Interface swaps in an antibody Fv against a Corynebacterium XRE family regulator

The binder covered a largely helical surface of an XRE family transcriptional regulator from Corynebacterium, where a nonpolar patch lay among charged side chains and exposed backbone. Nothing was measured, and all structures and outcomes here were computed.

Target sequence: MTNATHLAGVIPAWEVRHRIQRAREVAGLRQPQLAEAIGVSRATLANVEQGVREPRRGELIAIAFATGVDLQWLETGNAPAGNDPEGGVMVGHQGLEPRTR

Starting Fv: VH: EVQLVESGGGLVQPGGSLRLSCAASGFTVSLHPMNWVRQAPGKGLEWVGEIRHIANKSTTHYAESVKGRFTISRDDSKNSLYLQMNSLKTEDTAVYYCARQVYGYSPDVGSDILLNPWGQGTTVTVSS VL: DIVMTQTPLSLSVTPGQPASISCKSSQSLLHRYGFTLLNWVLQKPGQSPQRLIYEVSNRDSGVPDRFSGSGSGTDFTLKISRVEAEDVGVYYCMQILGPTTFGQGTKLEIK

Here is the predicted structure of the unmutated complex.
Amino acid sequence: MTNATHLAGVIPAWEVRHRIQRAREVAGLRQPQLAEAIGVSRATLANVEQGVREPRRGELIAIAFATGVDLQWLETGNAPAGNDPEGGVMVGHQGLEPRTR
Amino acid sequence: EVQLVESGGGLVQPGGSLRLSCAASGFTVSLHPMNWVRQAPGKGLEWVGEIRHIANKSTTHYAESVKGRFTISRDDSKNSLYLQMNSLKTEDTAVYYCARQVYGYSPDVGSDILLNPWGQGTTVTVSS
Amino acid sequence: DIVMTQTPLSLSVTPGQPASISCKSSQSLLHRYGFTLLNWVLQKPGQSPQRLIYEVSNRDSGVPDRFSGSGSGTDFTLKISRVEAEDVGVYYCMQILGPTTFGQGTKLEIK
């Protein structure tokens, strides 16, 4: 099937930098606060949020812990699978996984 | 320089109340999960409870042995953590430590998840 | 609660000899984000606890390389390749996957 899509509007991609910024905003944090919470300089966080460089996985993990946002969504933009082996059990006092109860 | 200093320990009778303080310097206490850990004389370490950072709505969790009697709170204007202890029992006699939970990034290791620093401790004695 | 069981509870070692401490957890300490939430803490006589090893095998800054941690899942080991007098104290394993729990502690003494 051949569809002409040049007349359709462009859907901007959510890049990882946008998801990081959104995670910080949902958590109610400013850049200096998130930077402190994850142990980086404000400039380092700003560079990642502006796309100056790609975030490392370790930075994404720290952001997920600090903001309460799911790591899979932060990494990929996709929601976690519906089957969570830790579902309904407290993950721990550092846990950032959504509770399913 | 990152530092935690506990205070407010003392002698109290069973059934009494006491409030411990933990003053933080070198970091913002509301941006990190904070913990209380205790150690009875001649015994090992026992976790008492936590308060999560403000981004996780400052929820608290407690060891079963203290639940309903102890309350953890934070005063952001004083950069301080508190432990309110009510209905004290002789088995609550211990040195009480506060400790910061760290979510860190290191290029060599990635995310670091550990308790650092610990304070020097404050002694609570519950006896008749 | 996750139960942490240390063995031995007491260890008396001739200086220069190795020491080994076992820690077992009642369930896996592997977080779904891919790291194992097992730490080792040392409390020297008269001092507050201090971190020693985090995430199974990573030495904290300033910890001598004669200390090493290993293990996975539910079974963990702290080794000291050559015990020195400054190593005396009580060693605790601890987990932070669930509400924090500690092993009973292992008291290390010099013979």

Numbering is sequential along each chain and follows no antibody scheme. Initially, heavy-chain Y103 and I113 and light-chain H31, Y33 and F35 surrounded target F65. Heavy-chain T28 hydrogen-bonded to target E36, and light-chain R32 formed a salt bridge with target D70. This design served as the first lead.

1. Heavy-chain N56H with light-chain G98S was predicted to be tolerated, without displacing the lead. In CDR-H2, histidine turned a glancing contact with target F65 into a hydrogen bond to its backbone, while the CDR-L3 serine made no steady contact. The pose shifted and heavy-chain S111 left target I61, perhaps offsetting the new bond.

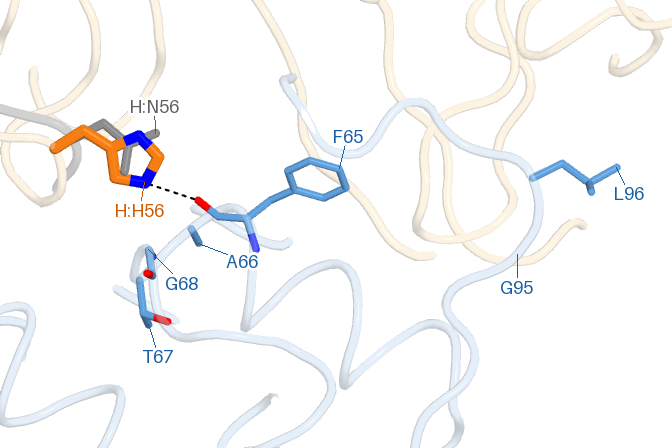
Heavy-chain N56H near target F65, G68 and L96, with the old side chain gray, the new one orange and target residues blue. In every panel, a dashed line is a polar contact in that particular model; a bond that most other predictions lack is treated as absent in the text.

2. Heavy-chain T28K/E50T underperformed in silico. T28 in CDR-H1 had hydrogen-bonded to target E36 through both backbone and side chain, and E50 in CDR-H2 had rested against target H93. The mutant could not be placed reliably, leaving no evidence that lysine paired with the target glutamate.

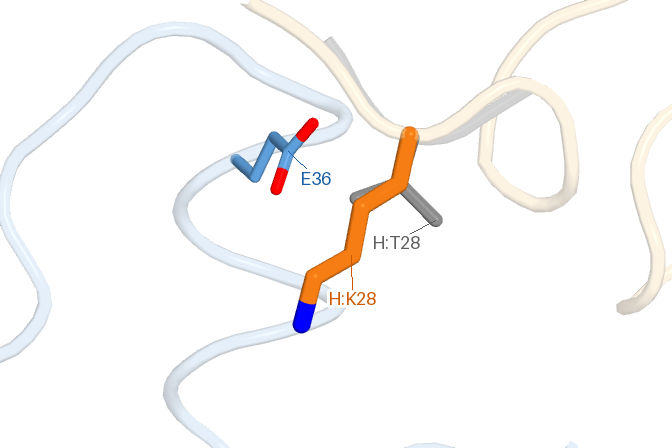
Heavy-chain T28K beside target E36.

3. Heavy-chain T28V with light-chain I96R was less likely to bind, by the model. Valine kept threonine's shape but lacked a hydroxyl for target E36, while arginine put a charge where the CDR-L3 isoleucine had met target H93. Either could have hurt, and no dependable pose emerged.

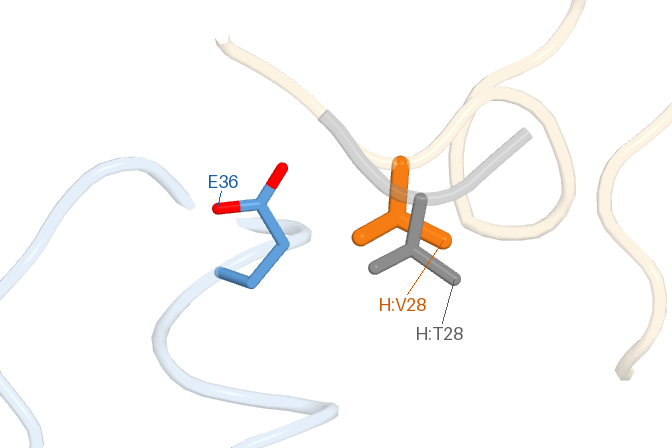
Heavy-chain T28V with target E36.

4. Heavy-chain F27H/T28R was predicted to be damaging. Both CDR-H1 positions had lain near target E36, although F27 only grazed it. The new contacts were uncertain. Three setbacks involving heavy-chain T28 suggested that its small hydroxyl side chain suited this site, though each included a second swap.

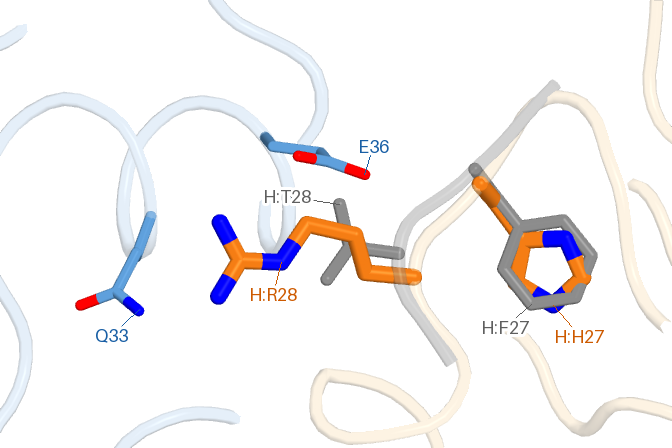
Heavy-chain F27H/T28R near target Q33 and E36.

5. Heavy-chain H32A with light-chain Y33K was far less likely to bind, by the model. The CDR-H1 histidine had only brushed target E36 and A37, whereas the CDR-L1 tyrosine had covered target F65 and L71 and hydrogen-bonded to the L71 backbone. Losing the tyrosine seemed the likelier cause, but there was no trustworthy pose to check.

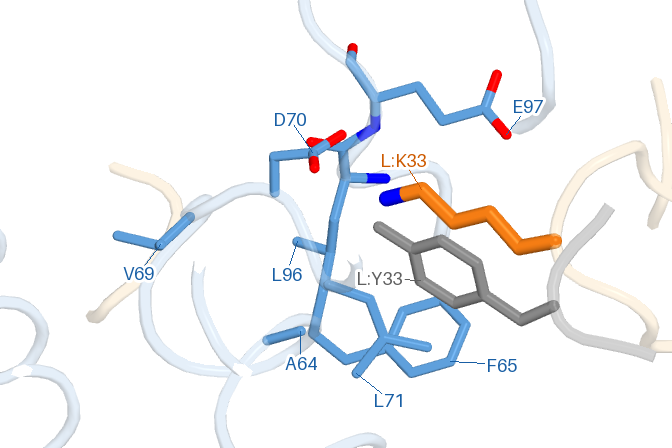
Light-chain Y33K, with the mutant laid onto the earlier design's pose, near target A64, F65 and L71.

6. Heavy-chain H32Y/H53N outperformed the lead in silico by a wide margin. The longer Y32 lay against target E36 and A37 and hydrogen-bonded to the E36 backbone. In CDR-H2, N53 bonded to the backbone of target A66, replacing histidine's bond to that of F65. Heavy-chain N56 took over the F65 backbone, and heavy-chain A55 reached target T67. This richer network plausibly explained the gain, and both swaps were carried forward.

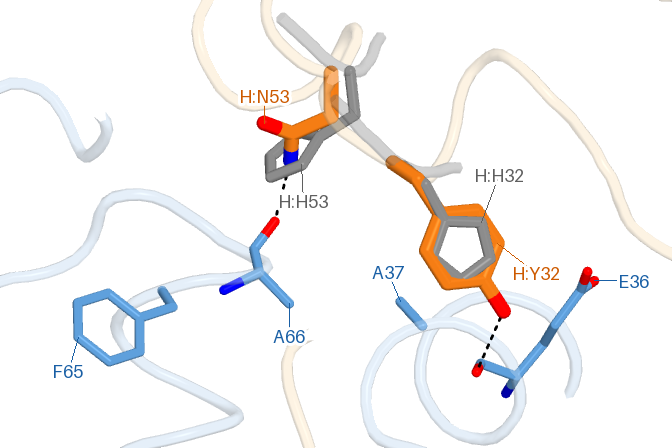
Heavy-chain H32Y/H53N with target E36, A37, F65 and A66.

7. Heavy-chain L31H with light-chain F35V was predicted to be severely damaging. The CDR-H1 histidine stayed against target Q33 and hydrogen-bonded to E36, where leucine had simply packed. In CDR-L1, valine kept target I61 but lost F65, and the pose moved. Valine may have been too short to help enclose that ring.

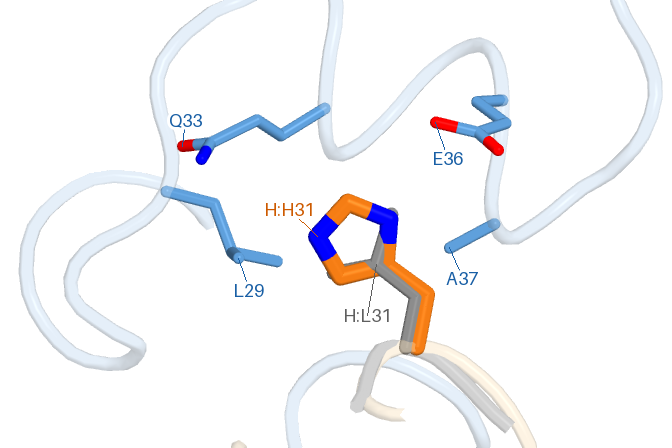
Heavy-chain L31H near target Q33, E36 and A37.

8. Heavy-chain F27R/Y105T greatly underperformed the current lead in silico. Arginine settled against target E36 in a shifted pose. In CDR-H3, tyrosine had spanned target R56, G58 and E59, but threonine reached only E59. Losing the broad aromatic surface probably outweighed anything arginine added.

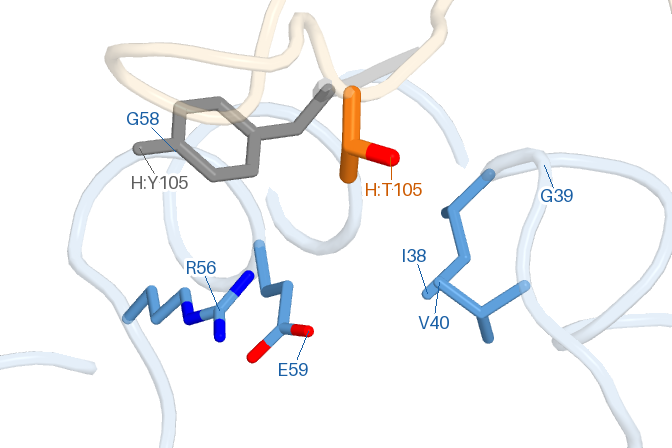
Heavy-chain Y105T near target R56, G58 and E59.

9. Heavy-chain F27R/E50L made binding less likely, by the model. Arginine again met target E36, while position 50 traded target H93 for L96. As the binder moved, it gained contacts with target L29 and L96, but heavy-chain Y32 no longer packed against target E36 and A37, and heavy-chain A55 left target T67. The exchange appeared unfavorable.

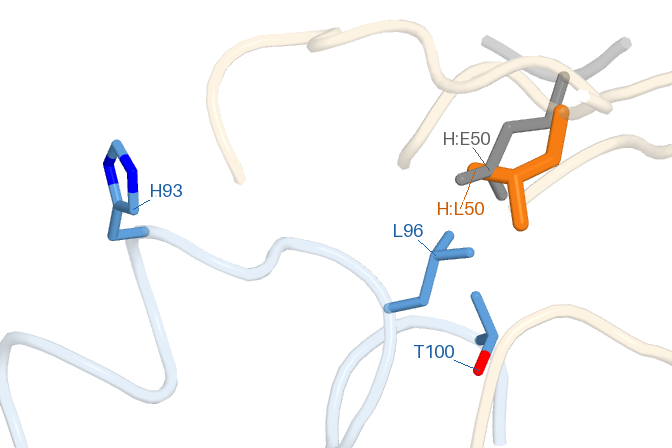
Heavy-chain E50L with target H93, L96 and T100.

10. Heavy-chain N116G with light-chain F35L was predicted to be advantageous and became the current lead. Leucine gave up target I61 but retained F65, the reverse of valine, hinting that F65 mattered more. Position 116 in CDR-H3 had no steady contact before or after. In the adjusted pose, heavy-chain Y32 and N56 gained hydrogen bonds to target E36 and the G68 backbone, respectively, and heavy-chain Y103 reached target A66.

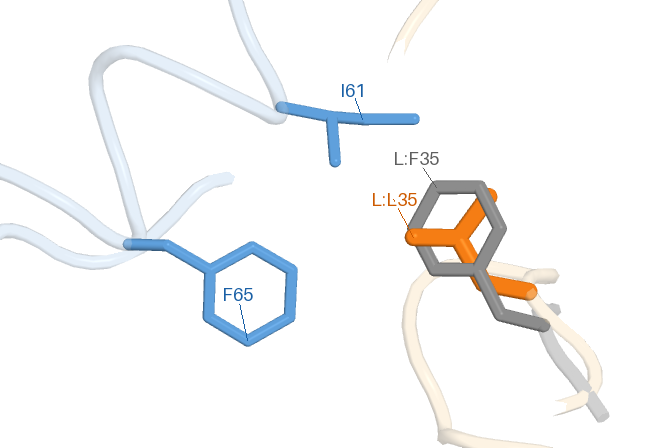
Light-chain F35L beside target I61 and F65.

11. Heavy-chain Y105W with light-chain R32V underperformed in silico. The bulkier tryptophan kept target G58 and E59 but lost V40 and a backbone-to-backbone hydrogen bond with I38. In CDR-L1, valine touched target R99 but could not replace the salt bridge to D70. Either loss could have accounted for the result.

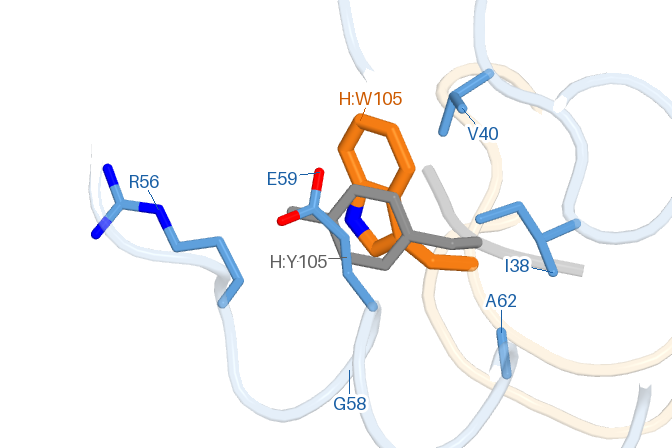
Heavy-chain Y105W near target I38, V40, G58 and E59.

12. Heavy-chain R52K/A55G was more likely to bind, by the model, and both CDR-H2 swaps were kept. Neither arginine nor lysine at position 52 held a steady contact, and position 55 still only skimmed the target. Heavy-chain I54 gained packing against target L29, while heavy-chain Y32 lost a bond to target E36 and heavy-chain S111 left target G58. Glycine may have let the loop settle, but the contacts did not clearly explain the gain.

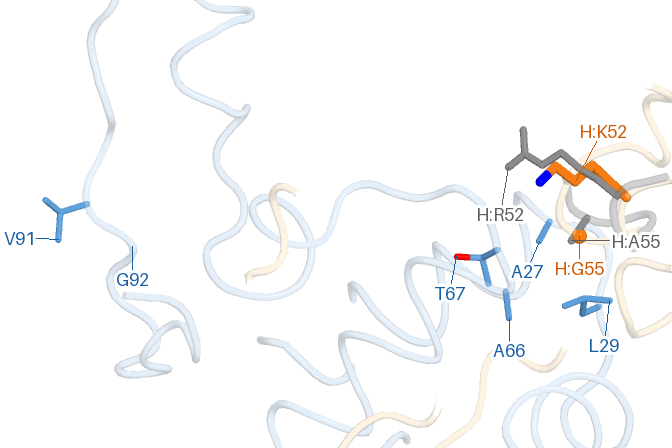
Heavy-chain R52K/A55G near target A27, L29, A66 and T67.

13. Heavy-chain Y103D with light-chain R32K roughly matched the current lead in silico and was not kept. The CDR-H3 aspartate lost target A66 but still touched F65 in a shifted pose. Lysine preserved the salt bridge to target D70, suggesting that either positive side chain could serve there.

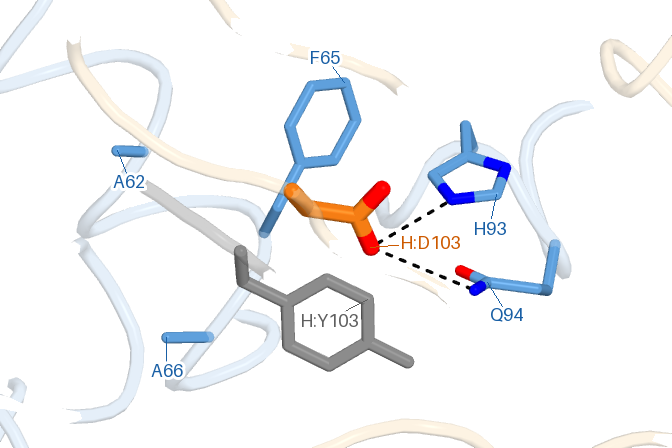
Heavy-chain Y103D near target A62, F65 and A66.

14. Heavy-chain L31F with light-chain Y33G was predicted to be highly damaging. Phenylalanine added a contact with target A37. Glycine kept a backbone hydrogen bond to target R57 but lost tyrosine's packing against A64, F65 and L71 and its bond to the L71 backbone, and the pose shifted. As in mutant 5, removing that tyrosine was the probable cause.

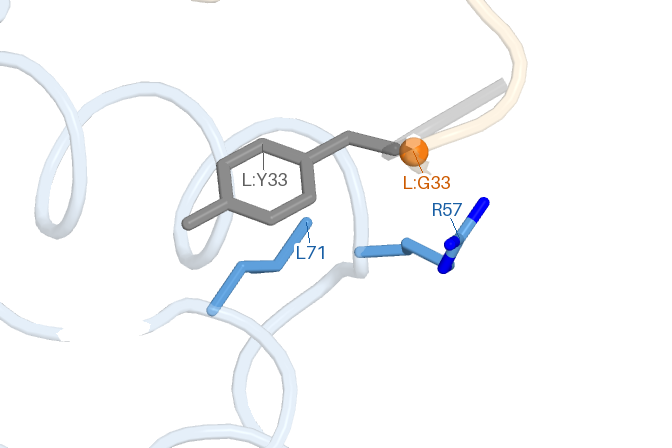
Light-chain Y33G, with the old binder laid onto the new pose, near target R57 and L71.

15. Heavy-chain Y103N/I113N was predicted to be tolerated, leaving the current lead unchanged. In CDR-H3, N103 kept target F65 but lost A66, and N113 only grazed F65. The pose moved, and heavy-chain Y32 regained a bond to target E36 while leaving A37. Large nonpolar side chains seemed dispensable at both swapped positions.

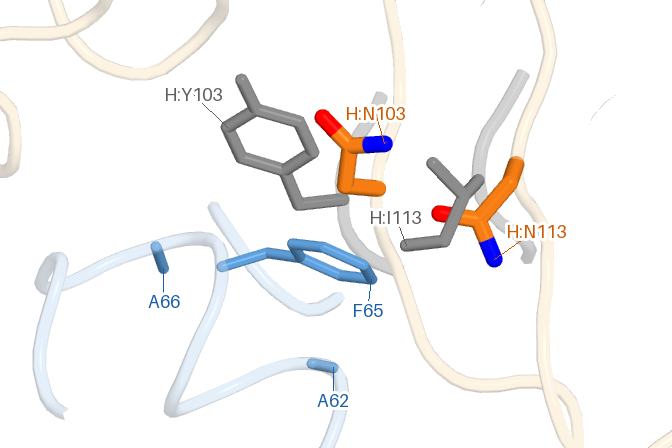
Heavy-chain Y103N/I113N with target A62, F65 and A66.

The best design overall was mutant 12, which far outperformed the start in silico. It carried heavy-chain H32Y/R52K/H53N/A55G/N116G and light-chain F35L.

Final Fv: VH: EVQLVESGGGLVQPGGSLRLSCAASGFTVSLYPMNWVRQAPGKGLEWVGEIKNIGNKSTTHYAESVKGRFTISRDDSKNSLYLQMNSLKTEDTAVYYCARQVYGYSPDVGSDILLGPWGQGTTVTVSS VL: DIVMTQTPLSLSVTPGQPASISCKSSQSLLHRYGLTLLNWVLQKPGQSPQRLIYEVSNRDSGVPDRFSGSGSGTDFTLKISRVEAEDVGVYYCMQILGPTTFGQGTKLEIK

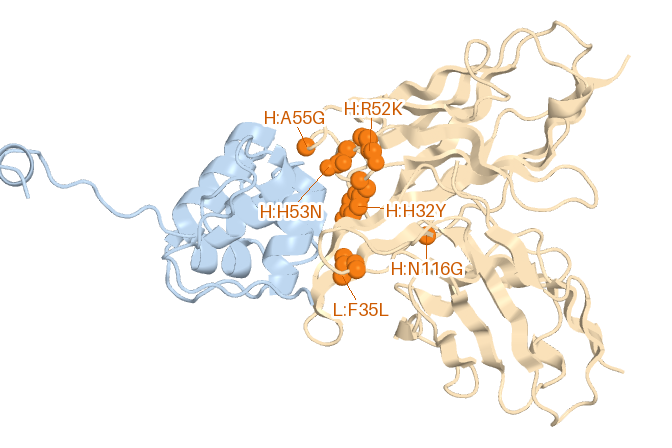
The final complex, with the target pale blue, the binder pale orange and side chains that differ from the start as orange spheres.

Because swaps came in pairs, preferences at single positions remained inferences. Around target F65 and L71, the predictions favored tyrosine at light-chain 33, supplying both a ring and a hydrogen bond, and a nonpolar side chain at light-chain 35 long enough to reach F65. Near target E36, they favored heavy-chain T28 and Y32 for hydrogen bonding, with L31 packing alongside. Heavy-chain N53 and N56 suited the exposed target backbone from F65 to G68, heavy-chain Y105 fitted the surface around target V40 and G58, and a positive charge at light-chain 32 complemented target D70.

Heavy-chain 103 and 113 accepted polar replacements, and glycines at heavy-chain 55 and 116 accompanied gains. The predictions disfavored mutants that removed light-chain Y33, put valine at light-chain 32 or 35, shrank or enlarged heavy-chain Y105, or replaced heavy-chain F27, T28, L31 or E50.